# Nanobody mutations against UPF0235 protein HKO70_01645

The target is UPF0235 protein HKO70_01645, from Acidimicrobiia.

Target sequence: MADPLRFEVRVRPRARSTSVGGTWGPADALVVSVTAPAVDGQGNRAVLKLLASALHVRPRQLSIASGAHHRSKVIELSDPPPGTRDRLEHLRVDPG

Starting nanobody, numbered sequentially along the chain: QVQLVESGGGLVQAGGSLRLSCAASGFTISGYLARWYRQAPGKEREWVAAITSESGLPYYADSVKGRFTISRDNAKNTVYLQMNSLKPEDTAVYYCNVVRGFIDEGYENYWGQGTQVTVSA

In silico complex, binder last:
């Protein structure tokens, strides 16, 4: 069982379409665009679903470690499969 | 002291080649995403290439695909950019960047000072 990975995301709410990619701010937070509001349970579920798809992991492996009510969130990925670091790094360099 | 130093820039005719190096000191690059950016006078800095930390997978901007190759040598603590078929449009200051963006490992983001590449027609 691999150690969890924790990384920052920046959520862009009420976007025209959903996407994952690119970075925001000095900490290179991964940008996640959703059509829902960023700060409620519906928005949070949309963010986790998009991240799971982009990282090729199951949604239940992802949780919001902090920032559930903020656009800037810390995501925790439990039991990350091999290659997950590379996949996250790729999403950060691809501006979407 | 943590430092990234680019070298290998210079003046070259169109169609020529250059190899840039980015040597790290004071830390080990093996856990970092490595990237090259460039900035031409009067323009915004733009991403050129990246190579991932775990498997060393390379990625490129569309403008350089097929002409540039990024690589890393973790034993030499160095990142490279091989630039072939150079065009005047490639003229810029080239910057090396390394980043580690996972919270439990500490966020670290280092930039070099840049090396000038000038491609004459």
């Amino acid at each position: 069982m691999a150690d969890p990975l924790r990384f920052e995301v920046r959520v862009r709410p009420r976007a025209r379409s959903t996407s994952v990619g690119g970075t925001w701010g000095p900490a290179d937070a991964l940008v996640v665009s959703v059509t829902a509001p960023a700060v409620d349970g519906q928005g949070n579920r949309a963010v986790l679903k998009l991240l799971a798809s982009a990282l090729h992991v199951r949604p239940r492996q992802l949780s919001i470690a902090s920032g559930a009510h903020h656009r800037s969130k810390v995501i925790e990925l439990s039991d990350p499969p091999p290659g997950t670091r590379d996949r996250l790094e790729h999403l950060r360099v691809d501006p979407g | 002291q943590v430092q990234l130093v680019e070298s290998g820039g210079g003046l070259v005719q169109a169609g020529g080649s250059l190899r840039l190096s980015c040597a790290a000191s004071g830390f080990t690059i093996s856990g970092y995403l490595a990237r090259w950016y460039r900035q031409a006078p009067g323009k915004e800095r733009e991403w050129v290439a990246a190579i991932t930390s775990e498997s060393g997978l390379p990625y490129y901007a569309d403008s350089v695909k097929g002409r540039f190759t990024i690589s890393r040598d973790n034993a030499k603590n160095t990142v490279y950019l091989q630039m072939n078929s150079l065009k005047p449009e490639d003229t810029a200051v080239y910057y090396c960047n390394v980043v580690r963006g996972f919270i439990d490992e500490g966020y670290e983001n280092y930039w070099g000072q840049g090396t000038q590449v000038t491609v004459s027609a």

All structures here are predicted, and every binding outcome is computed from them rather than measured.

## CDR3 and the target's Pro26–Asp28 loop

What does p.Val99Leu/p.Gly101Ser, in CDR3, do to the starting nanobody?

Prediction: Affinity rises. Ser101 keeps glycine's backbone hydrogen bond to target Arg92 and adds a bond to the backbone of target Ala27. Leu99, like valine, only grazes target Asp28. The nanobody's Gly31 gains a backbone bond to target Arg85, while its Arg35 loses a salt bridge to target Asp28. Neither mutation can be credited alone. This variant becomes the running best, the base for further mutations until another beats it.

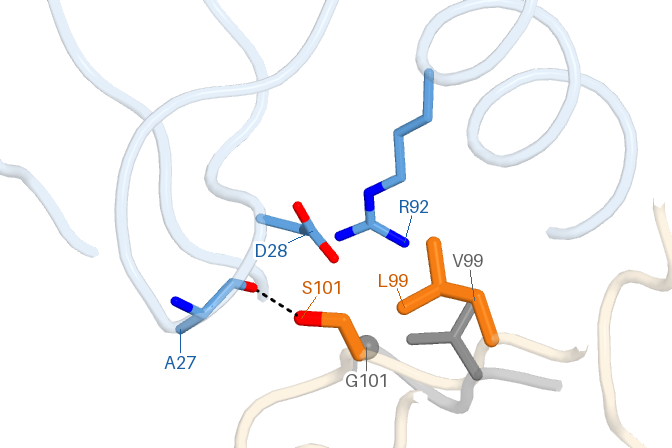
Close-up of p.Val99Leu/p.Gly101Ser with old side chains in gray, new ones in orange and target Ala27, Asp28 and Arg92 in blue. In every panel, a dashed line is a polar contact in that particular model; the description keeps to bonds found in a majority of the models.

How does p.Tyr59Ile/p.Tyr107Phe, spanning CDR2 and CDR3, compare?

Prediction: Computed binding goes down. Ile59 still rests on target His90 and also reaches Val93. Phe107 stays against target Pro26 and Ala27 but, lacking a hydroxyl, loses tyrosine's hydrogen bonds to the Pro26 backbone and Asp28. Either mutation could be responsible.

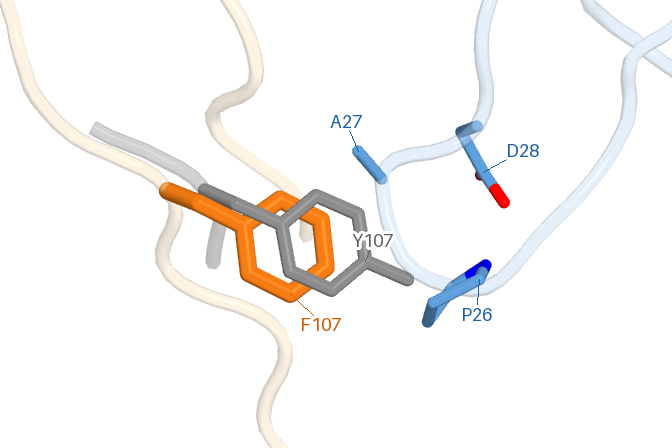
Close-up of p.Tyr107Phe with target Pro26, Ala27 and Asp28.

What follows from p.Asn109Asp in CDR3?

Prediction: A loss of affinity. Asn109 only brushes target Asp28, and aspartate puts a second negative charge beside it. Repulsion is the likely cause.

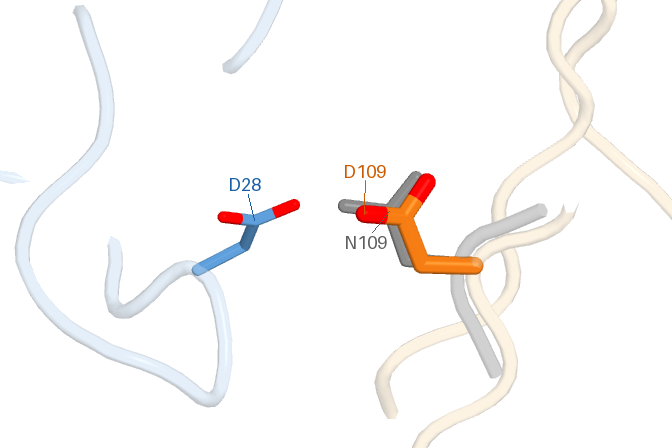
Close-up of p.Asn109Asp with target Asp28.

## Contacts along the target's helix

How does CDR2 respond to p.Thr52Ser/p.Tyr59Asp?

Prediction: Affinity falls sharply, and the complex cannot be modelled with confidence. Thr52 both hydrogen-bonds to and packs against target Asp86, while Tyr59 covers target His90. The pair removes a methyl group and a ring and adds an acid near an acidic surface, any of which might hurt.

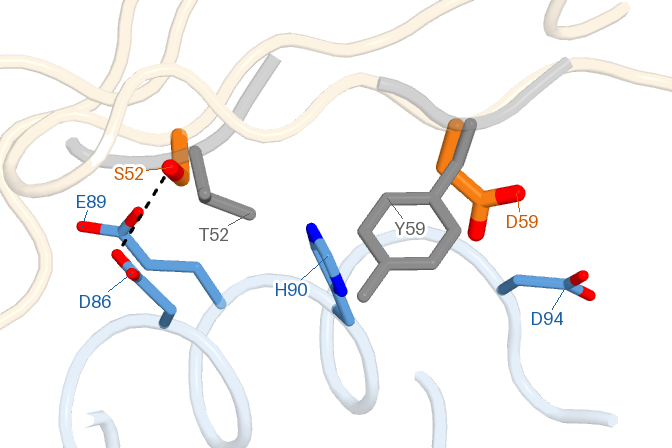
Close-up of p.Thr52Ser/p.Tyr59Asp with target Asp86, Glu89, His90 and Asp94.

What about p.Ser55Lys/p.Glu105Leu, in CDR2 and CDR3?

Prediction: The pair is deleterious. Lys55 keeps the backbone bond to target Asp86 but trades serine's side-chain bond for packing, without forming a salt bridge. Leu105 cannot replace glutamate's salt bridge to target Arg85. Both polar losses may count.

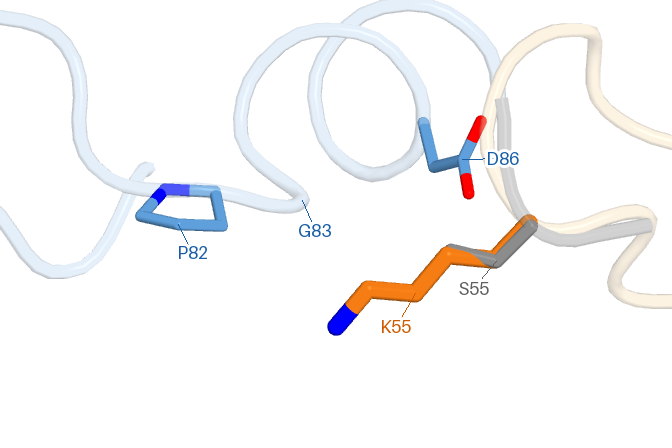
Close-up of p.Ser55Lys with target Pro82, Gly83 and Asp86.

Does p.Ser101Val in CDR3 change the picture?

Prediction: It is about neutral, and Ser101 stays. Valine gives up the hydrogen bonds to target Ala27 and Arg92 and leans on Arg92 instead, while the nanobody's Arg35 regains its salt bridge to target Asp28. Serine's bonds therefore seem replaceable.

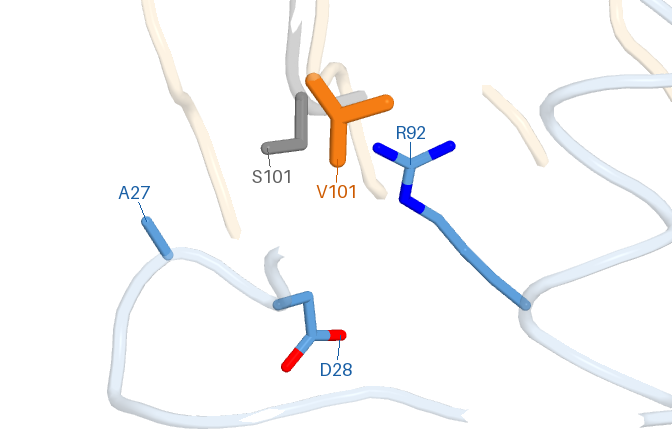
Close-up of p.Ser101Val with target Ala27, Asp28 and Arg92.

What does p.Thr52Asn do in CDR2?

Prediction: Computed binding drops steeply. Asparagine still touches target Asp86, but its hydrogen bond moves to target Glu89. The nanobody's Glu54 also loses its backbone bond to Asp86, and a new salt bridge to target Arg85 does not make up the deficit. Threonine's compact shape and hydroxyl probably position this loop.

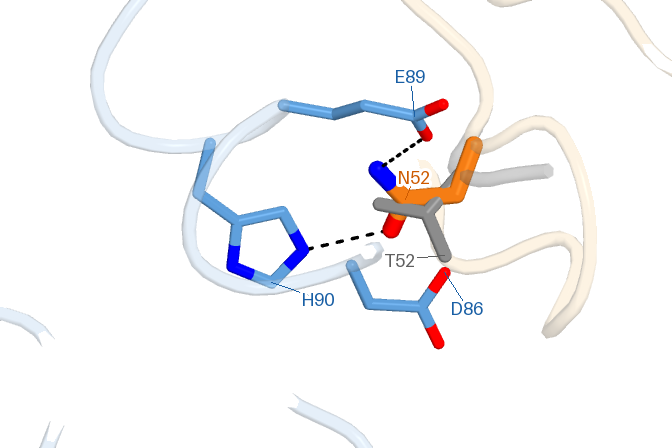
Close-up of p.Thr52Asn with target Asp86, Glu89 and His90.

## CDR3 at the target's strand

How does p.Ile103Val/p.Asp104Ser fare?

Prediction: Affinity falls. Val103 keeps the backbone pairing with target Arg6 and the packing on Arg6 and Phe7, but the shorter side chain misses target Val74. Ser104 bonds to the Arg6 backbone in place of aspartate's salt bridge. Lost reach and lost charge are both plausible causes.

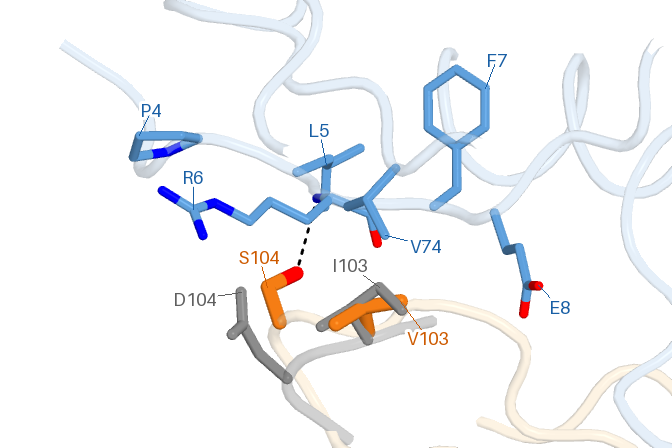
Close-up of p.Ile103Val/p.Asp104Ser with target Arg6, Phe7 and Val74.

What happens when p.Asp104Arg reverses the charge?

Prediction: This mutation is deleterious. Arg104 finds a hydrogen bond to the backbone of target Pro4, but the salt bridge to target Arg6 gives way to two neighbouring positive charges. An acid appears to suit this position better.

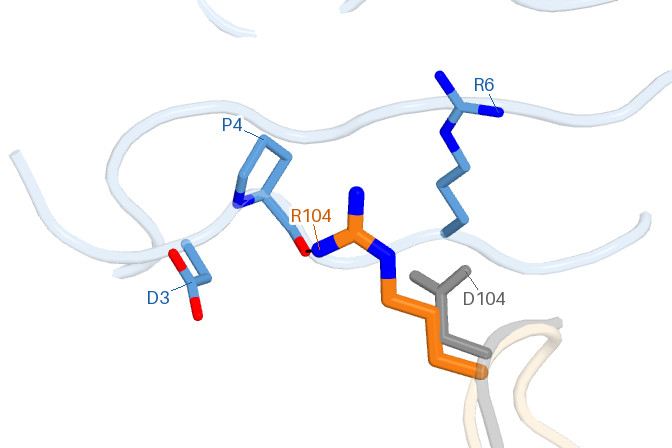
Close-up of p.Asp104Arg with target Asp3, Pro4 and Arg6.

## CDR1, CDR2 and the target's acidic residues

What is the effect of p.Ser53Arg in CDR2?

Prediction: A large loss of affinity, with no dependable binding pose. Ser53 holds target Glu89 through both backbone and side chain. Arginine could in principle pair with that acid, but it is probably too bulky here and would also approach target Arg85.

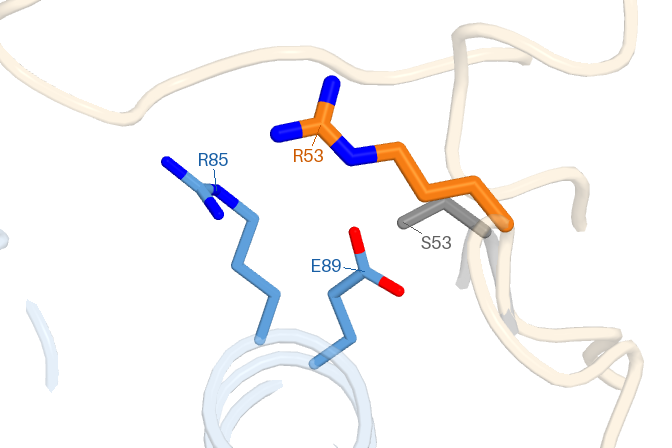
Close-up of p.Ser53Arg with target Arg85 and Glu89.

Where does p.Arg35Trp/p.Ser55Arg lead?

Prediction: Computed binding goes far down, leaving the placement uncertain. Arg35, in CDR1, has no stable contact in the running best, yet a rigid tryptophan may crowd the interface. Arg55 removes the hydroxyl that bonds to target Asp86. This variant cannot separate the two effects.

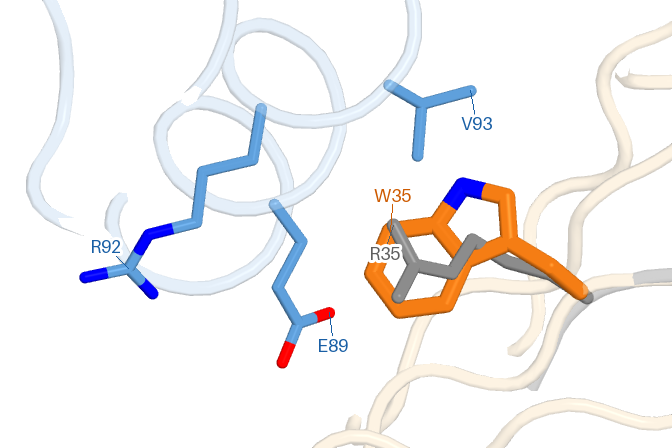
Close-up of p.Arg35Trp laid onto the running best's pose, with target Glu89, Arg92 and Val93.

And p.Gly31Thr/p.Ser53Leu, across CDR1 and CDR2?

Prediction: Strongly deleterious, again without a reliable model of the complex. Gly31 contacts target Arg85 through its backbone, and threonine may restrict that geometry. Leucine cannot make serine's side-chain bond to target Glu89. Together with the arginine result, this suggests that position 53 prefers something small and polar.

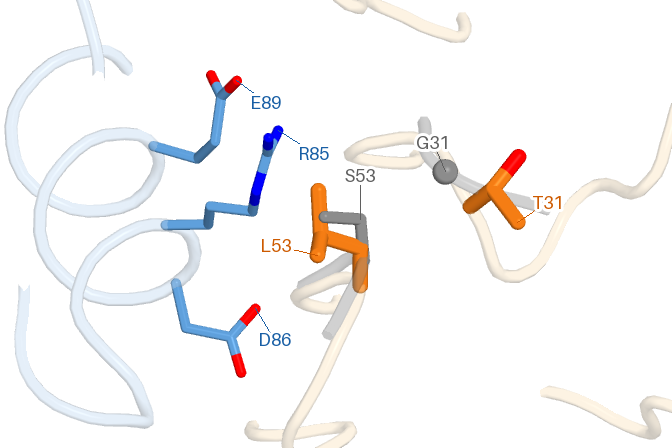
Close-up of p.Gly31Thr/p.Ser53Leu with target Arg85, Asp86 and Glu89.

What does p.Ser55Arg do on its own?

Prediction: Affinity falls, though less than when paired with p.Arg35Trp, which implicates tryptophan in that larger loss. Arg55 keeps only the backbone bond to target Asp86. As with lysine, no salt bridge forms, so serine's short hydroxyl seems more useful than an opposite charge on a long side chain.

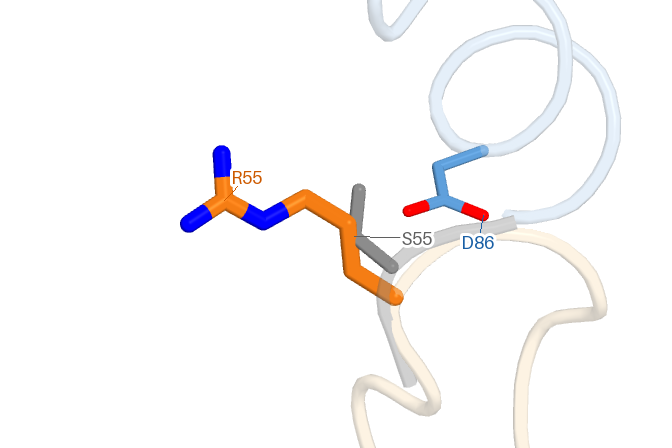
Close-up of p.Ser55Arg with target Asp86.

## CDR2 and CDR3 across helix and strand

How does the interface take p.Thr52Gly/p.Phe102Ala?

Prediction: Computed binding plunges, and no convincing pose emerges. Glycine removes the side chain that grips target Asp86. Alanine removes the ring lying against target Leu5, Arg85 and Leu88, between strand and helix. Either deletion could be costly.

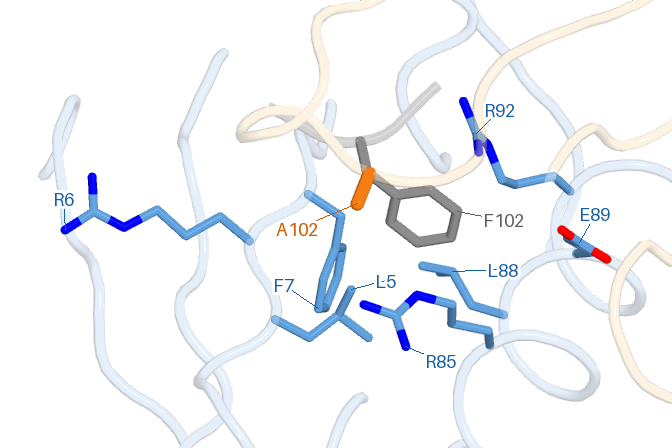
Close-up of p.Phe102Ala with target Leu5, Arg85 and Leu88.

What comes of p.Ser55Gly/p.Asp104Ser?

Prediction: A loss of affinity. Gly55 retains only the backbone bond to target Asp86. Ser104 touches target Leu5 and Arg6 and bonds to the Arg6 backbone, but the salt bridge is gone. Both changes echo earlier losses at these positions, although their shares are unknown.

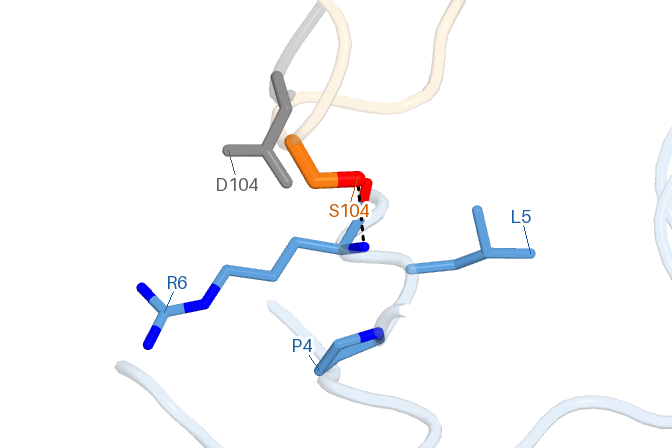
Close-up of p.Asp104Ser with target Pro4, Leu5 and Arg6.

## CDR3 and CDR1 around the target's loop and helix

What does p.Leu99Val/p.Tyr107Ile bring to CDR3?

Prediction: Affinity rises, making this the running best. The restored Val99 now packs against target Asp28, and Ile107 rests on target Ala27 without tyrosine's hydrogen bonds. Other nanobody residues gain contacts: Arg35 forms a salt bridge to target Asp28, Asn109 bonds to the target's Pro26 backbone, and Ser53 bonds to target Arg85. The smaller side chains may let the surfaces settle together, and the Tyr107 hydroxyl appears dispensable.

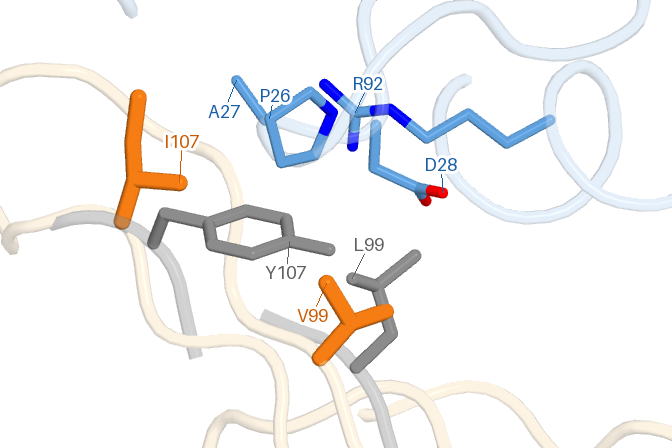
Close-up of p.Leu99Val/p.Tyr107Ile with target Pro26, Ala27, Asp28 and Arg92.

How does p.Ser101Leu/p.Ile107Gln compare with that design?

Prediction: Computed binding goes down. Leu101 exchanges hydrogen bonds to target Ala27 and Arg92 for packing on target Glu89 and Arg92. Gln107 only skims target Glu8 and Ala27. Since valine is tolerated at 101, leucine's extra bulk or the looser contact at 107 is a likelier cause than the missing bonds.

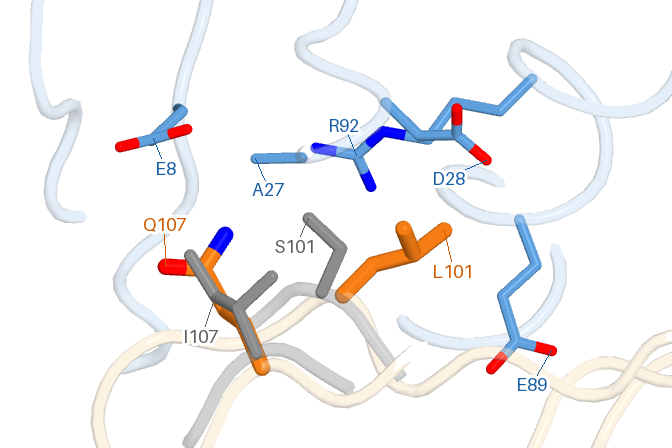
Close-up of p.Ser101Leu/p.Ile107Gln with target Glu8, Ala27, Glu89 and Arg92.

What is the result of p.Arg35Gln/p.Phe102Gln?

Prediction: The pair is severely deleterious. Gln35 loses the salt bridge to target Asp28 and most of the contact with target Val93. Gln102 still touches target Leu5 but leaves Arg85 and Leu88, and the nanobody's Asp104 loses its salt bridge to target Arg6. Both variants replacing Phe102 fare poorly, suggesting that the ring is an anchor, though neither isolates it.

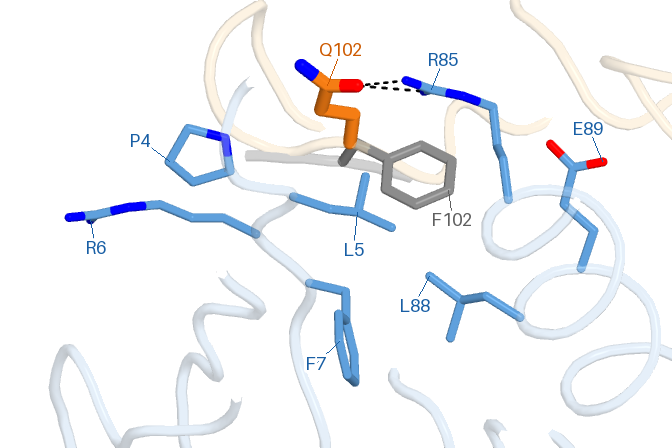
Close-up of p.Phe102Gln with target Leu5, Arg6, Arg85 and Leu88.

What does p.Leu33Ala do in CDR1?

Prediction: A gain in affinity, and the mutation is kept. Alanine still packs on target Glu89 but no longer reaches Val93, and the nanobody's Gly31 and Ser53 lose their bonds to target Arg85. These lost contacts do not explain the improvement, and relief of crowding is only a guess.

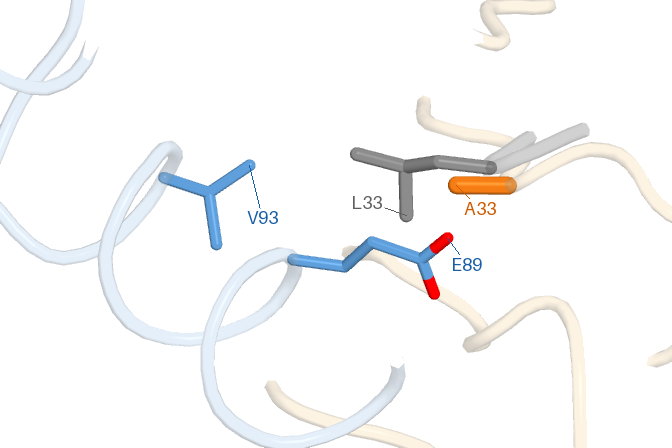
Close-up of p.Leu33Ala with target Glu89 and Val93.

## What this target wants from a binder

The best design overall carries p.Leu33Ala/p.Gly101Ser/p.Tyr107Ile, with position 99 back to its original valine. Its interface is modelled with confidence, and its predicted affinity is far above that of the starting nanobody.

Final sequence: QVQLVESGGGLVQAGGSLRLSCAASGFTISGYAARWYRQAPGKEREWVAAITSESGLPYYADSVKGRFTISRDNAKNTVYLQMNSLKPEDTAVYYCNVVRSFIDEGIENYWGQGTQVTVSA

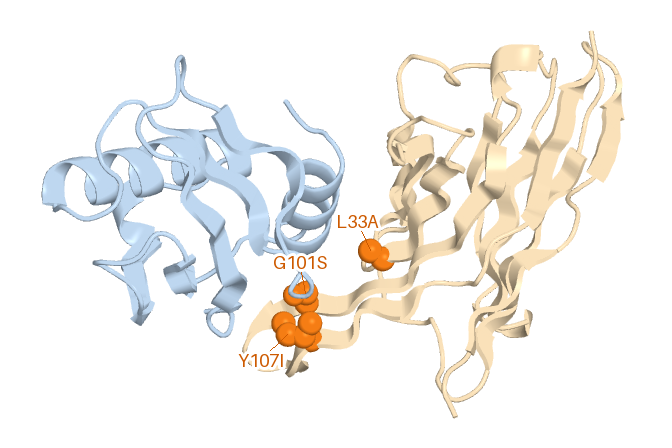
The whole final complex, with the target pale blue, the nanobody pale orange and the side chains that differ from the start as orange spheres.

Along the target's helix, the predictions favor short hydroxyl side chains in CDR2: Thr52 and Ser55 for target Asp86, and Ser53 for target Glu89. Alanine beats leucine at nanobody position 33, while the nanobody's Trp47 and Ala50 cover target Val93 and its Tyr59 covers target His90.

In CDR3, they favor keeping the Phe102 ring against target Leu5, Arg85 and Leu88, and Ile103 against target Phe7 and Val74. The acids Asp104 and Glu105 pair with target Arg6 and Arg85, respectively. Support for Phe102, Ile103 and Glu105 comes only from paired mutations.

Beside the target's loop, the favored nanobody combination is Val99 with Ile107, a small residue at 101, a neutral Asn109, and Arg35 to pair with target Asp28.

The predictions argue against bulky replacements for the CDR2 hydroxyl residues, even positively charged ones facing an acid, and against like charges beside target Asp28 or Arg6. Extra contacts are not an aim in themselves, since a smaller side chain can raise predicted affinity while touching less.